Q: How can a small helical binder grip a surface where oily and aromatic side chains lie among polar and charged ones? The target is the omega subunit of Dictyoglomus DNA-directed RNA polymerase, and the design is a 78-residue minibinder.

Target: MKEVNIDTLISKIPNKYVLTVVISKRARQLFEELKFLKTIARDPLILAMEEIAQEKIAYGEGDDLED

Starting binder: MSNKDEENKELEKRAIKAFAENMKEPLKDDPELSKEESKRMANLAIELLYELFPEPEEQKLINEFREEMMKIVEEKKQ

Here is the predicted structure of the unmutated complex.
């Protein structure tokens, strides 16, 4: 995965089981939202991984709105 | 093999299966998604699983996912 470093993702969510599930759930949400909006040309999977790397999606959905 | 080790393997397999379902459904359900776009999305998903789970025990399950995704891609009319 050239655009997102897996080591970074693991540093944010150190459990591979949780990381895998979180990535896929968010990617599916982004796919459905972007299809509806038709405004983004980027792959939903890449976007999901970028959100985790930037700490925009908290594990367990206890995220604050600091961003 | 201890019960903990077997439970961890099961959790990883469950994660791969959940990932697979979340990736397959958007590809199957979107008639506007082209064959080329579907292939690109499928390949990225497959590559991610191989990077997360490089061990041989998971490779069989990831290979099955790859085959399913490529079948969905080939069934696209675009």
């Amino acid at each position: 995965m050239k655009e997102v470093n897996i080591d970074t993702l693991i540093s944010k969510i150190p459990n591979k089981y949780v990381l895998t599930v979180v990535i896929s759930k968010r990617a599916r949400q982004l796919f459905e939202e972007l299809k509806f909006l038709k405004t983004i040309a980027r792959d939903p999977l890449i976007l999901a991984m970028e959100e985790i790397a930037q700490e925009k999606i908290a594990y367990g959905e206890g995220d604050d709105l600091e961003d | 093999m201890s019960n903990k080790d077997e439970e961890n393997k099961e959790l990883e397999k469950r994660a791969i299966k959940a990932f697979a379902e979340n990736m397959k459904e958007p590809l199957k359900d979107d008639p506007e998604l082209s064959k080329e776009e579907s292939k690109r999305m499928a390949n990225l998903a497959i590559e991610l699983l191989y990077e997360l789970f490089p061990e041989p025990e998971e490779q069989k399950l990831i290979n099955e996912f790859r085959e399913e995704m490529m079948k969905i891609v080939e069934e696209k009319k675009q």

A: It has to cover nonpolar surface without leaving buried polar groups short of partners. Nothing here has been assayed: the structures and all effects on binding are a model's predictions. Each step is made on, and compared with, the best design so far, called the current lead.

Q: What happens with N22F and L48A?

A: Binder N22 hydrogen-bonds to target S24 and R28, while L48 rests against target I23, L45 and M49. The pair is heavily disfavored by the calculation. No reliable bound arrangement emerges. Losing either the polar bonds or the hydrophobic bulk could be responsible.

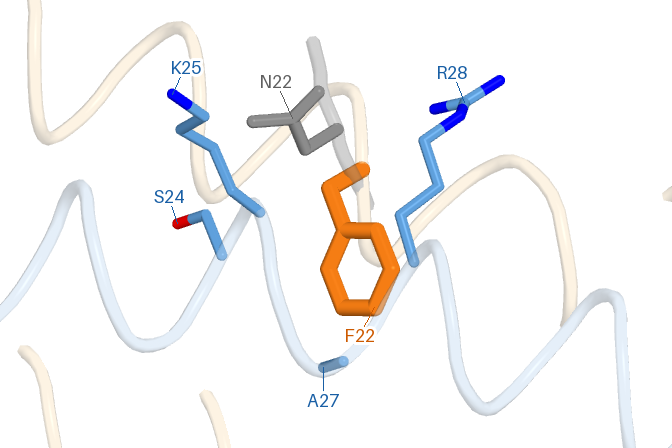
N22F, with the old side chain in gray, the new one in orange, and target residues including S24 and R28 in blue. Each close-up shows one of several predicted models, with close polar atoms joined by dashes; the text goes by what most predictions agree on, which may be fewer bonds.

Q: And E12S with A18I?

A: Binder E12 grazes target K16, and A18 just reaches target V21 and S24. This variant outperforms the start in silico and becomes the current lead. I18 settles against target V21, and S12 brushes target Y17. Binder R14 gains a hydrogen bond to the target's L65 backbone, and binder F53 meets Y17. Isoleucine plausibly fills a hydrophobic gap, though neither replacement is tested alone.

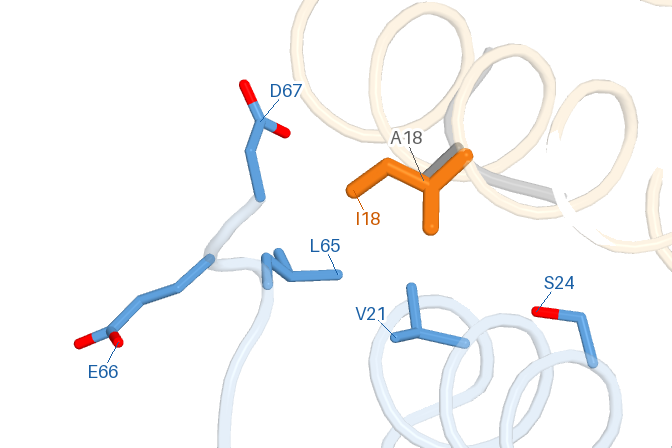
A18I beside target V21 and S24.

Q: What about S12V with I18A?

A: Binder S12 lightly contacts target Y17, and I18 covers target V21. The combination underperforms in silico and is dropped. V12 sits more fully on Y17, but A18 hardly reaches V21, and binder R14 loses its hydrogen bond. The added contact seemingly fails to repay those losses.

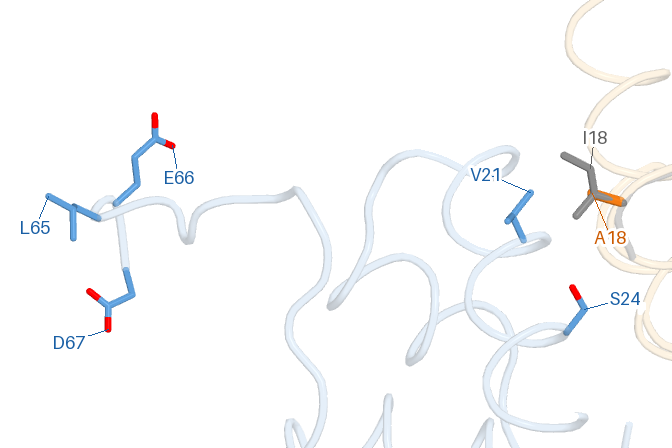
I18A near target V21, S24 and L65.

Q: How do F19L and M23N fare?

A: Binder F19 spans target T20, S24 and L45, and M23 also lies against S24. The calculation strongly disfavors this step, and the binder can no longer be placed with confidence. Shrinking one hydrophobic side chain while making its helical neighbor polar probably undermines the middle of the interface.

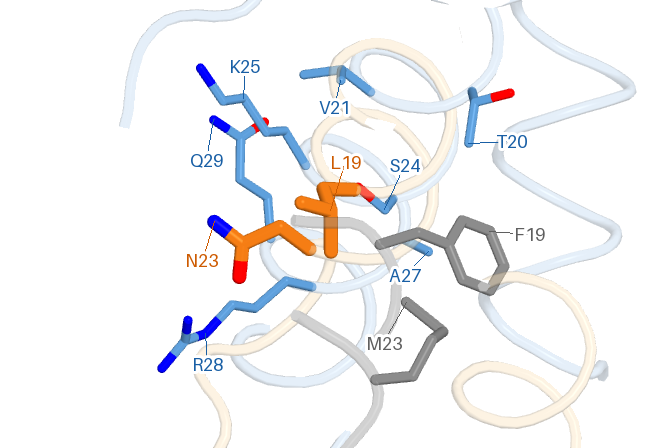
F19L and M23N laid onto the earlier design's pose, near target T20, S24 and A27.

Q: What comes of P26G and E32S?

A: Binder P26 leans on target R28 and F31, while binder E32, in the loop, skims target K38. The pair is favored by the calculation, and both join the current lead. G26 scarcely meets F31 and S32 has no stable partner, but binder M23 and L27 now contact F31 in place of D30 and L33. Binder D29 adds a backbone hydrogen bond with target K35. Removing proline's rigid ring may let the end of the first helix settle around F31.

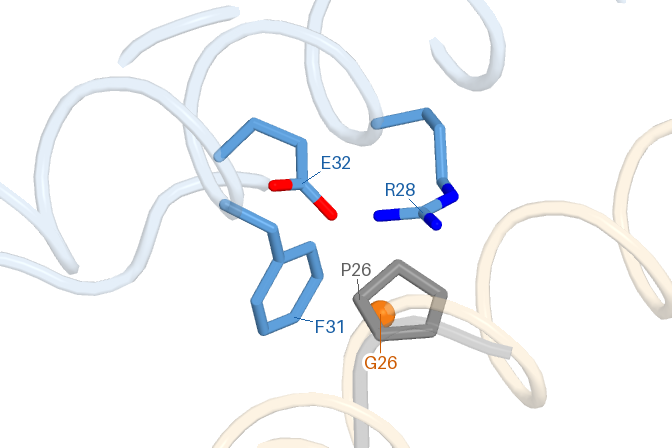
P26G beside target R28 and F31.

Q: Suppose I18A and G26P are made together?

A: Binder I18 contacts target V21, and G26 lies at the edge of target F31. These reversions underperform in silico, so I18 and G26 stay. A18 makes only faint contact with V21. P26 touches F31, but binder L27 loses that ring and D29 loses its bond with target K35. The likely cost is undoing both earlier packing changes.

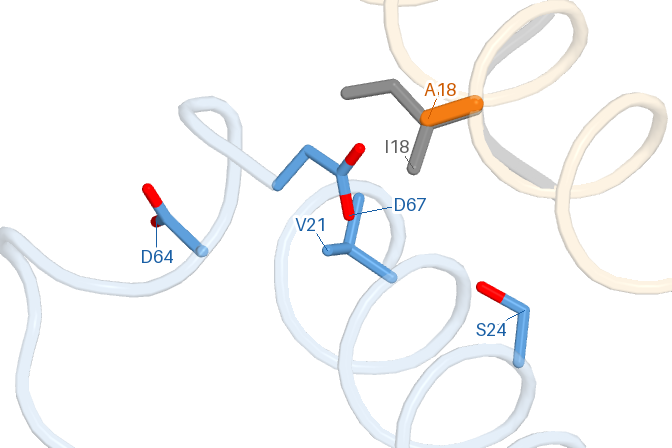
I18A with target V21 and S24.

Q: What about M41V and E47L in the second helix?

A: Binder M41 reaches target F31, D43 and P44, whereas E47 has no consistent partner. The calculation disfavors the pair. V41 keeps only D43 and L47 engages nothing, although binder L33 returns to F31. Valine seems too short to bridge the surface that methionine covers.

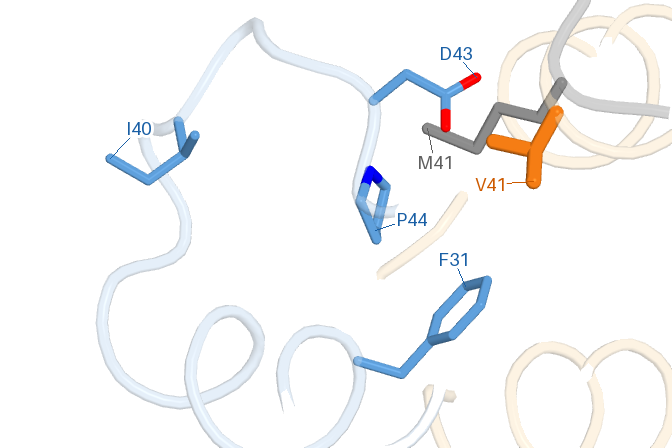
M41V among target F31, D43 and P44.

Q: And E10R with D30T?

A: Binder E10 makes no lasting contact, and D30 lies against target K35. The result is about level in silico, leaving the current lead in place. R10 forms a salt bridge with target D67 and a hydrogen bond to the target's L65 backbone. T30 only skims its neighbors, while binder D29 loses its bond and L48 leaves target I6. Gains and losses may cancel.

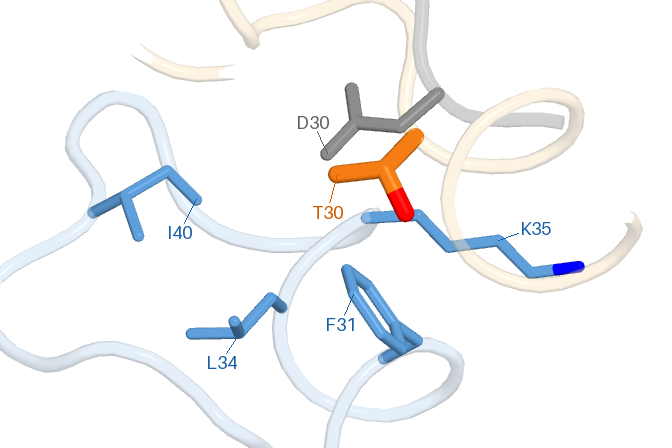
D30T near target F31, L34, K35 and I40.

Q: What do A45I and L52Q do?

A: Binder A45 grazes target L45. Binder L52 contacts target I6 and shares a backbone hydrogen bond with target K16. The variant underperforms by a wide margin in silico. Both new residues keep those contacts, and binder I18 gains target L65, but binder L48 loses target I6 and I23. Extra bulk at 45 or a polar amide at 52 may disturb this hydrophobic patch.

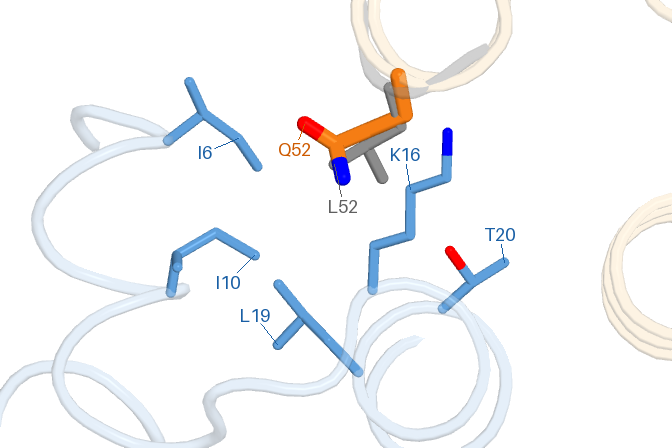
L52Q beside target I6 and K16.

Q: How about R14Q and G26L?

A: In the current lead, R14 rests against target E66 and G26 brushes target F31. This step is disfavored by the calculation. Q14 has no regular partner. L26 contacts target A27 and F31, but binder M23 and L27 give up F31 to D30 and L33. A salt bridge from binder D30 to target K35 replaces the D29 bond. Leucine may crowd out its neighbors, and losing arginine may also matter.

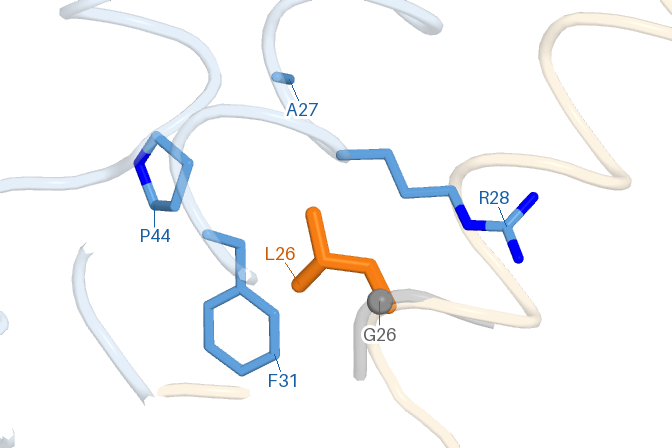
G26L near target A27 and F31.

Q: What follows from L11M and F53Y?

A: Binder L11 touches target Y17, and F53 lies across target K16, Y17 and T20. The calculation finds little difference, and neither is kept. Both preserve their contacts, and Y53 adds hydrogen bonds to T20 and the K16 backbone, while binder D29 loses its own. The new bonds may only repay the cost of taking a hydroxyl out of water.

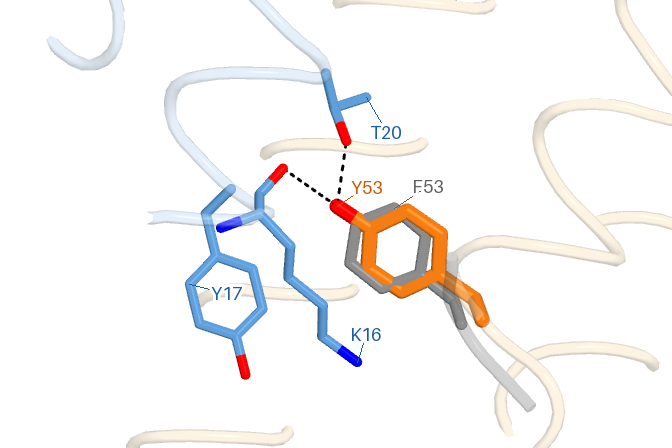
F53Y against target K16, Y17 and T20.

Q: And L11P with R14E?

A: Binder L11 and R14 contact target Y17 and E66, respectively. The pair underperforms in silico. P11 still meets Y17, joined by binder S12, but E14 disengages. Proline may strain the helix, and glutamate is a poor chemical match for the target's acidic tail.

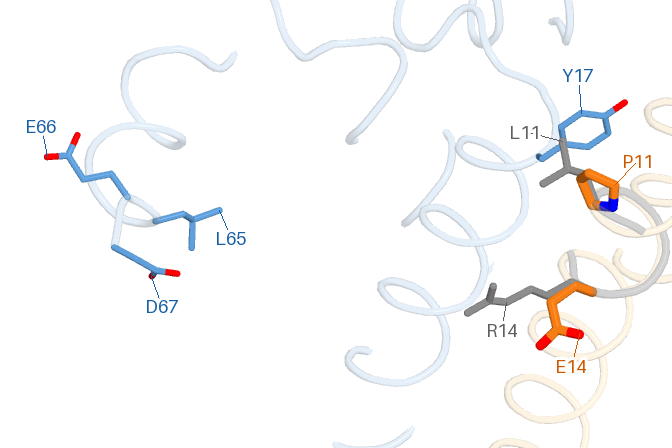
L11P and R14E near target Y17, E66 and D67.

Q: What if F53Y comes with E25I?

A: Binder E25 just reaches target R28, and F53 covers target K16, Y17 and T20. It is roughly a tie in silico, so the current lead stands. I25 lies along R28, and Y53 again hydrogen-bonds to K16 and T20. Additional contacts need not improve predicted binding.

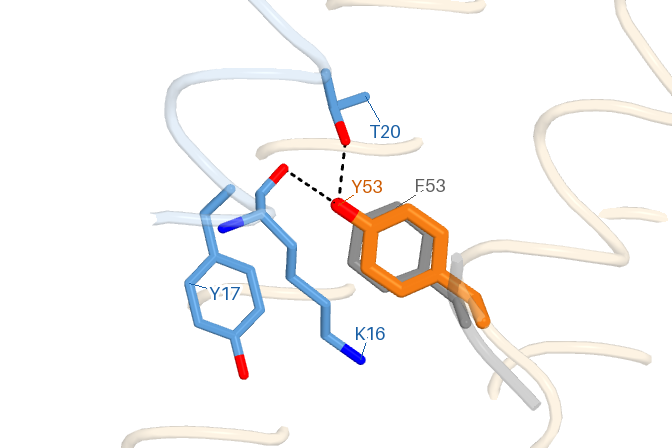
F53Y with target K16, Y17 and T20.

Q: What about E7R and N8E?

A: Binder E7 has no settled contact, and N8 skims target Y17. The calculation is essentially indifferent, and neither is adopted. R7 finds no partner and E8 still only skims Y17, suggesting that these positions are peripheral.

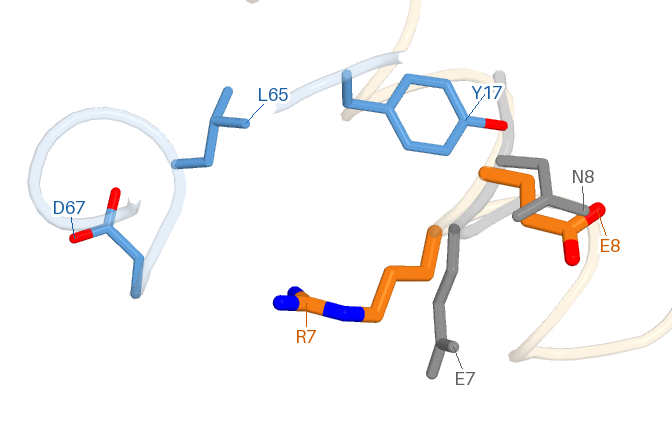
E7R and N8E with target Y17, L65 and D67.

Q: And E25D with E47T?

A: Binder E25 has a glancing contact with target R28, and E47 holds nothing on the target. The variant about matches the current lead in silico and is not carried forward. D25 rests against R28, while T47 stays unengaged. Neither position appears to contribute much.

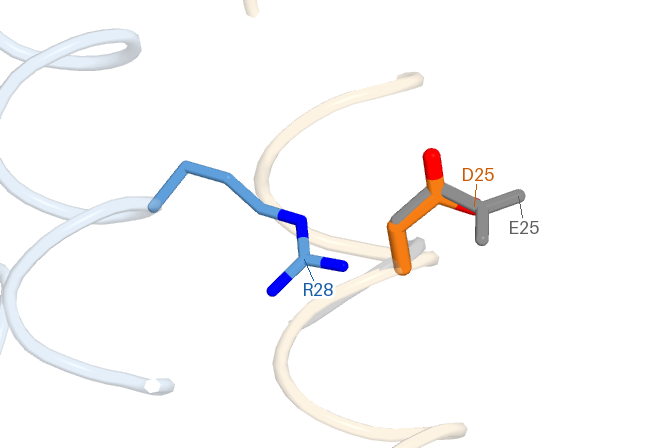
E25D beside target R28.

Q: How do N8Y and G26W turn out?

A: Binder N8 and G26 make faint contact with target Y17 and F31, respectively. The calculation sharply disfavors the pair. Y8 has no stable contact, while W26 spreads over target A27, R28, F31 and P44. Binder A15, N22 and M23 lose their packing against target T20, R28 and F31, respectively. Binder D30 gains a salt bridge with target K35 but nears the like-charged target E32. Tryptophan probably wedges the first helix out of position.

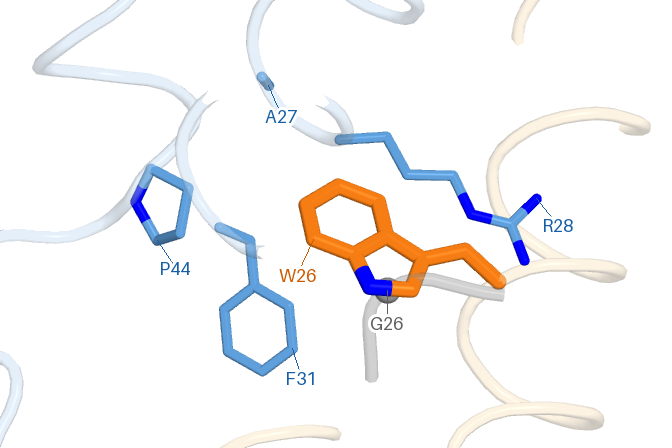
G26W among target A27, R28, F31 and P44.

Q: What happens with N22M and L44V?

A: Binder N22 hydrogen-bonds to target S24 and touches R28, while L44 contacts target M1, L45 and I46. This step greatly underperforms in silico. M22 reaches target S24, A27, R28 and F31 but lacks the hydrogen bond, and V44 loses M1. Binder I18 also leaves target V21, and L48 and E51 leave target I6. As with N22F, a larger nonpolar residue may spoil a close polar fit, though each comes with a second replacement.

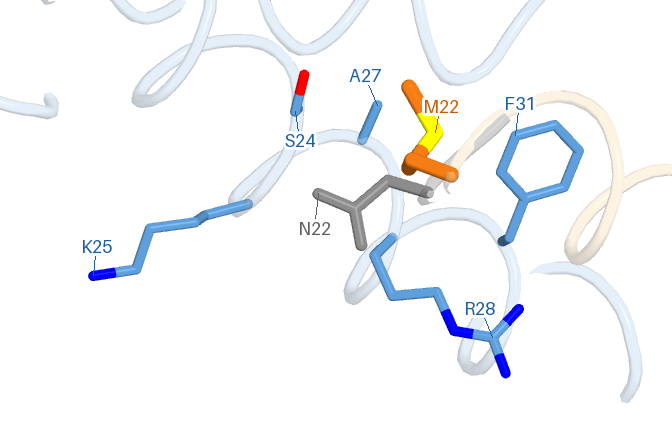
N22M near target S24, R28 and F31.

Q: Which design comes out best overall?

A: The one carrying E12S, A18I, P26G and E32S. It outperforms the start in silico, and its interface is predicted with confidence.

Its sequence: MSNKDEENKELSKRAIKIFAENMKEGLKDDPSLSKEESKRMANLAIELLYELFPEPEEQKLINEFREEMMKIVEEKKQ

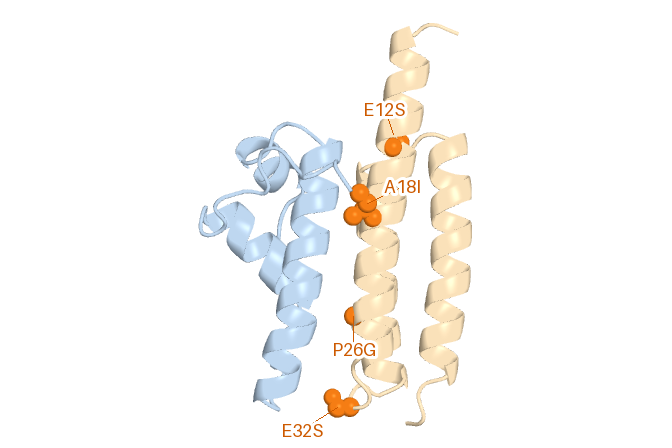
The final complex, with the target pale blue, the binder pale orange and side chains that differ from the start as orange spheres.

Q: So what does this target want from a binder?

A: The predictions favor a mostly hydrophobic two-helix face with a small polar residue, N22, bonded to target S24. Because replacements come in pairs, individual preferences remain inferences.

On the binder's first helix, they favor L11 and A15 by target Y17, a branched hydrophobic I18 on target V21, and R14 toward the acidic tail. Large nonpolar F19 and M23 cover the region around target S24 and L45, while G26 leaves room for M23 and L27 to meet target F31.

On the second helix, they favor the long M41 reaching target F31 and P44, with leucines at 44, 48 and 52 covering target I6, I23, L45, I46 and M49. Either phenylalanine or tyrosine suits binder position 53.

The changes to avoid are bulk or proline at 26, large nonpolar residues at 22, and shorter or more polar side chains in the hydrophobic face. Extra polar bonds at the rim bring no clear predicted gain.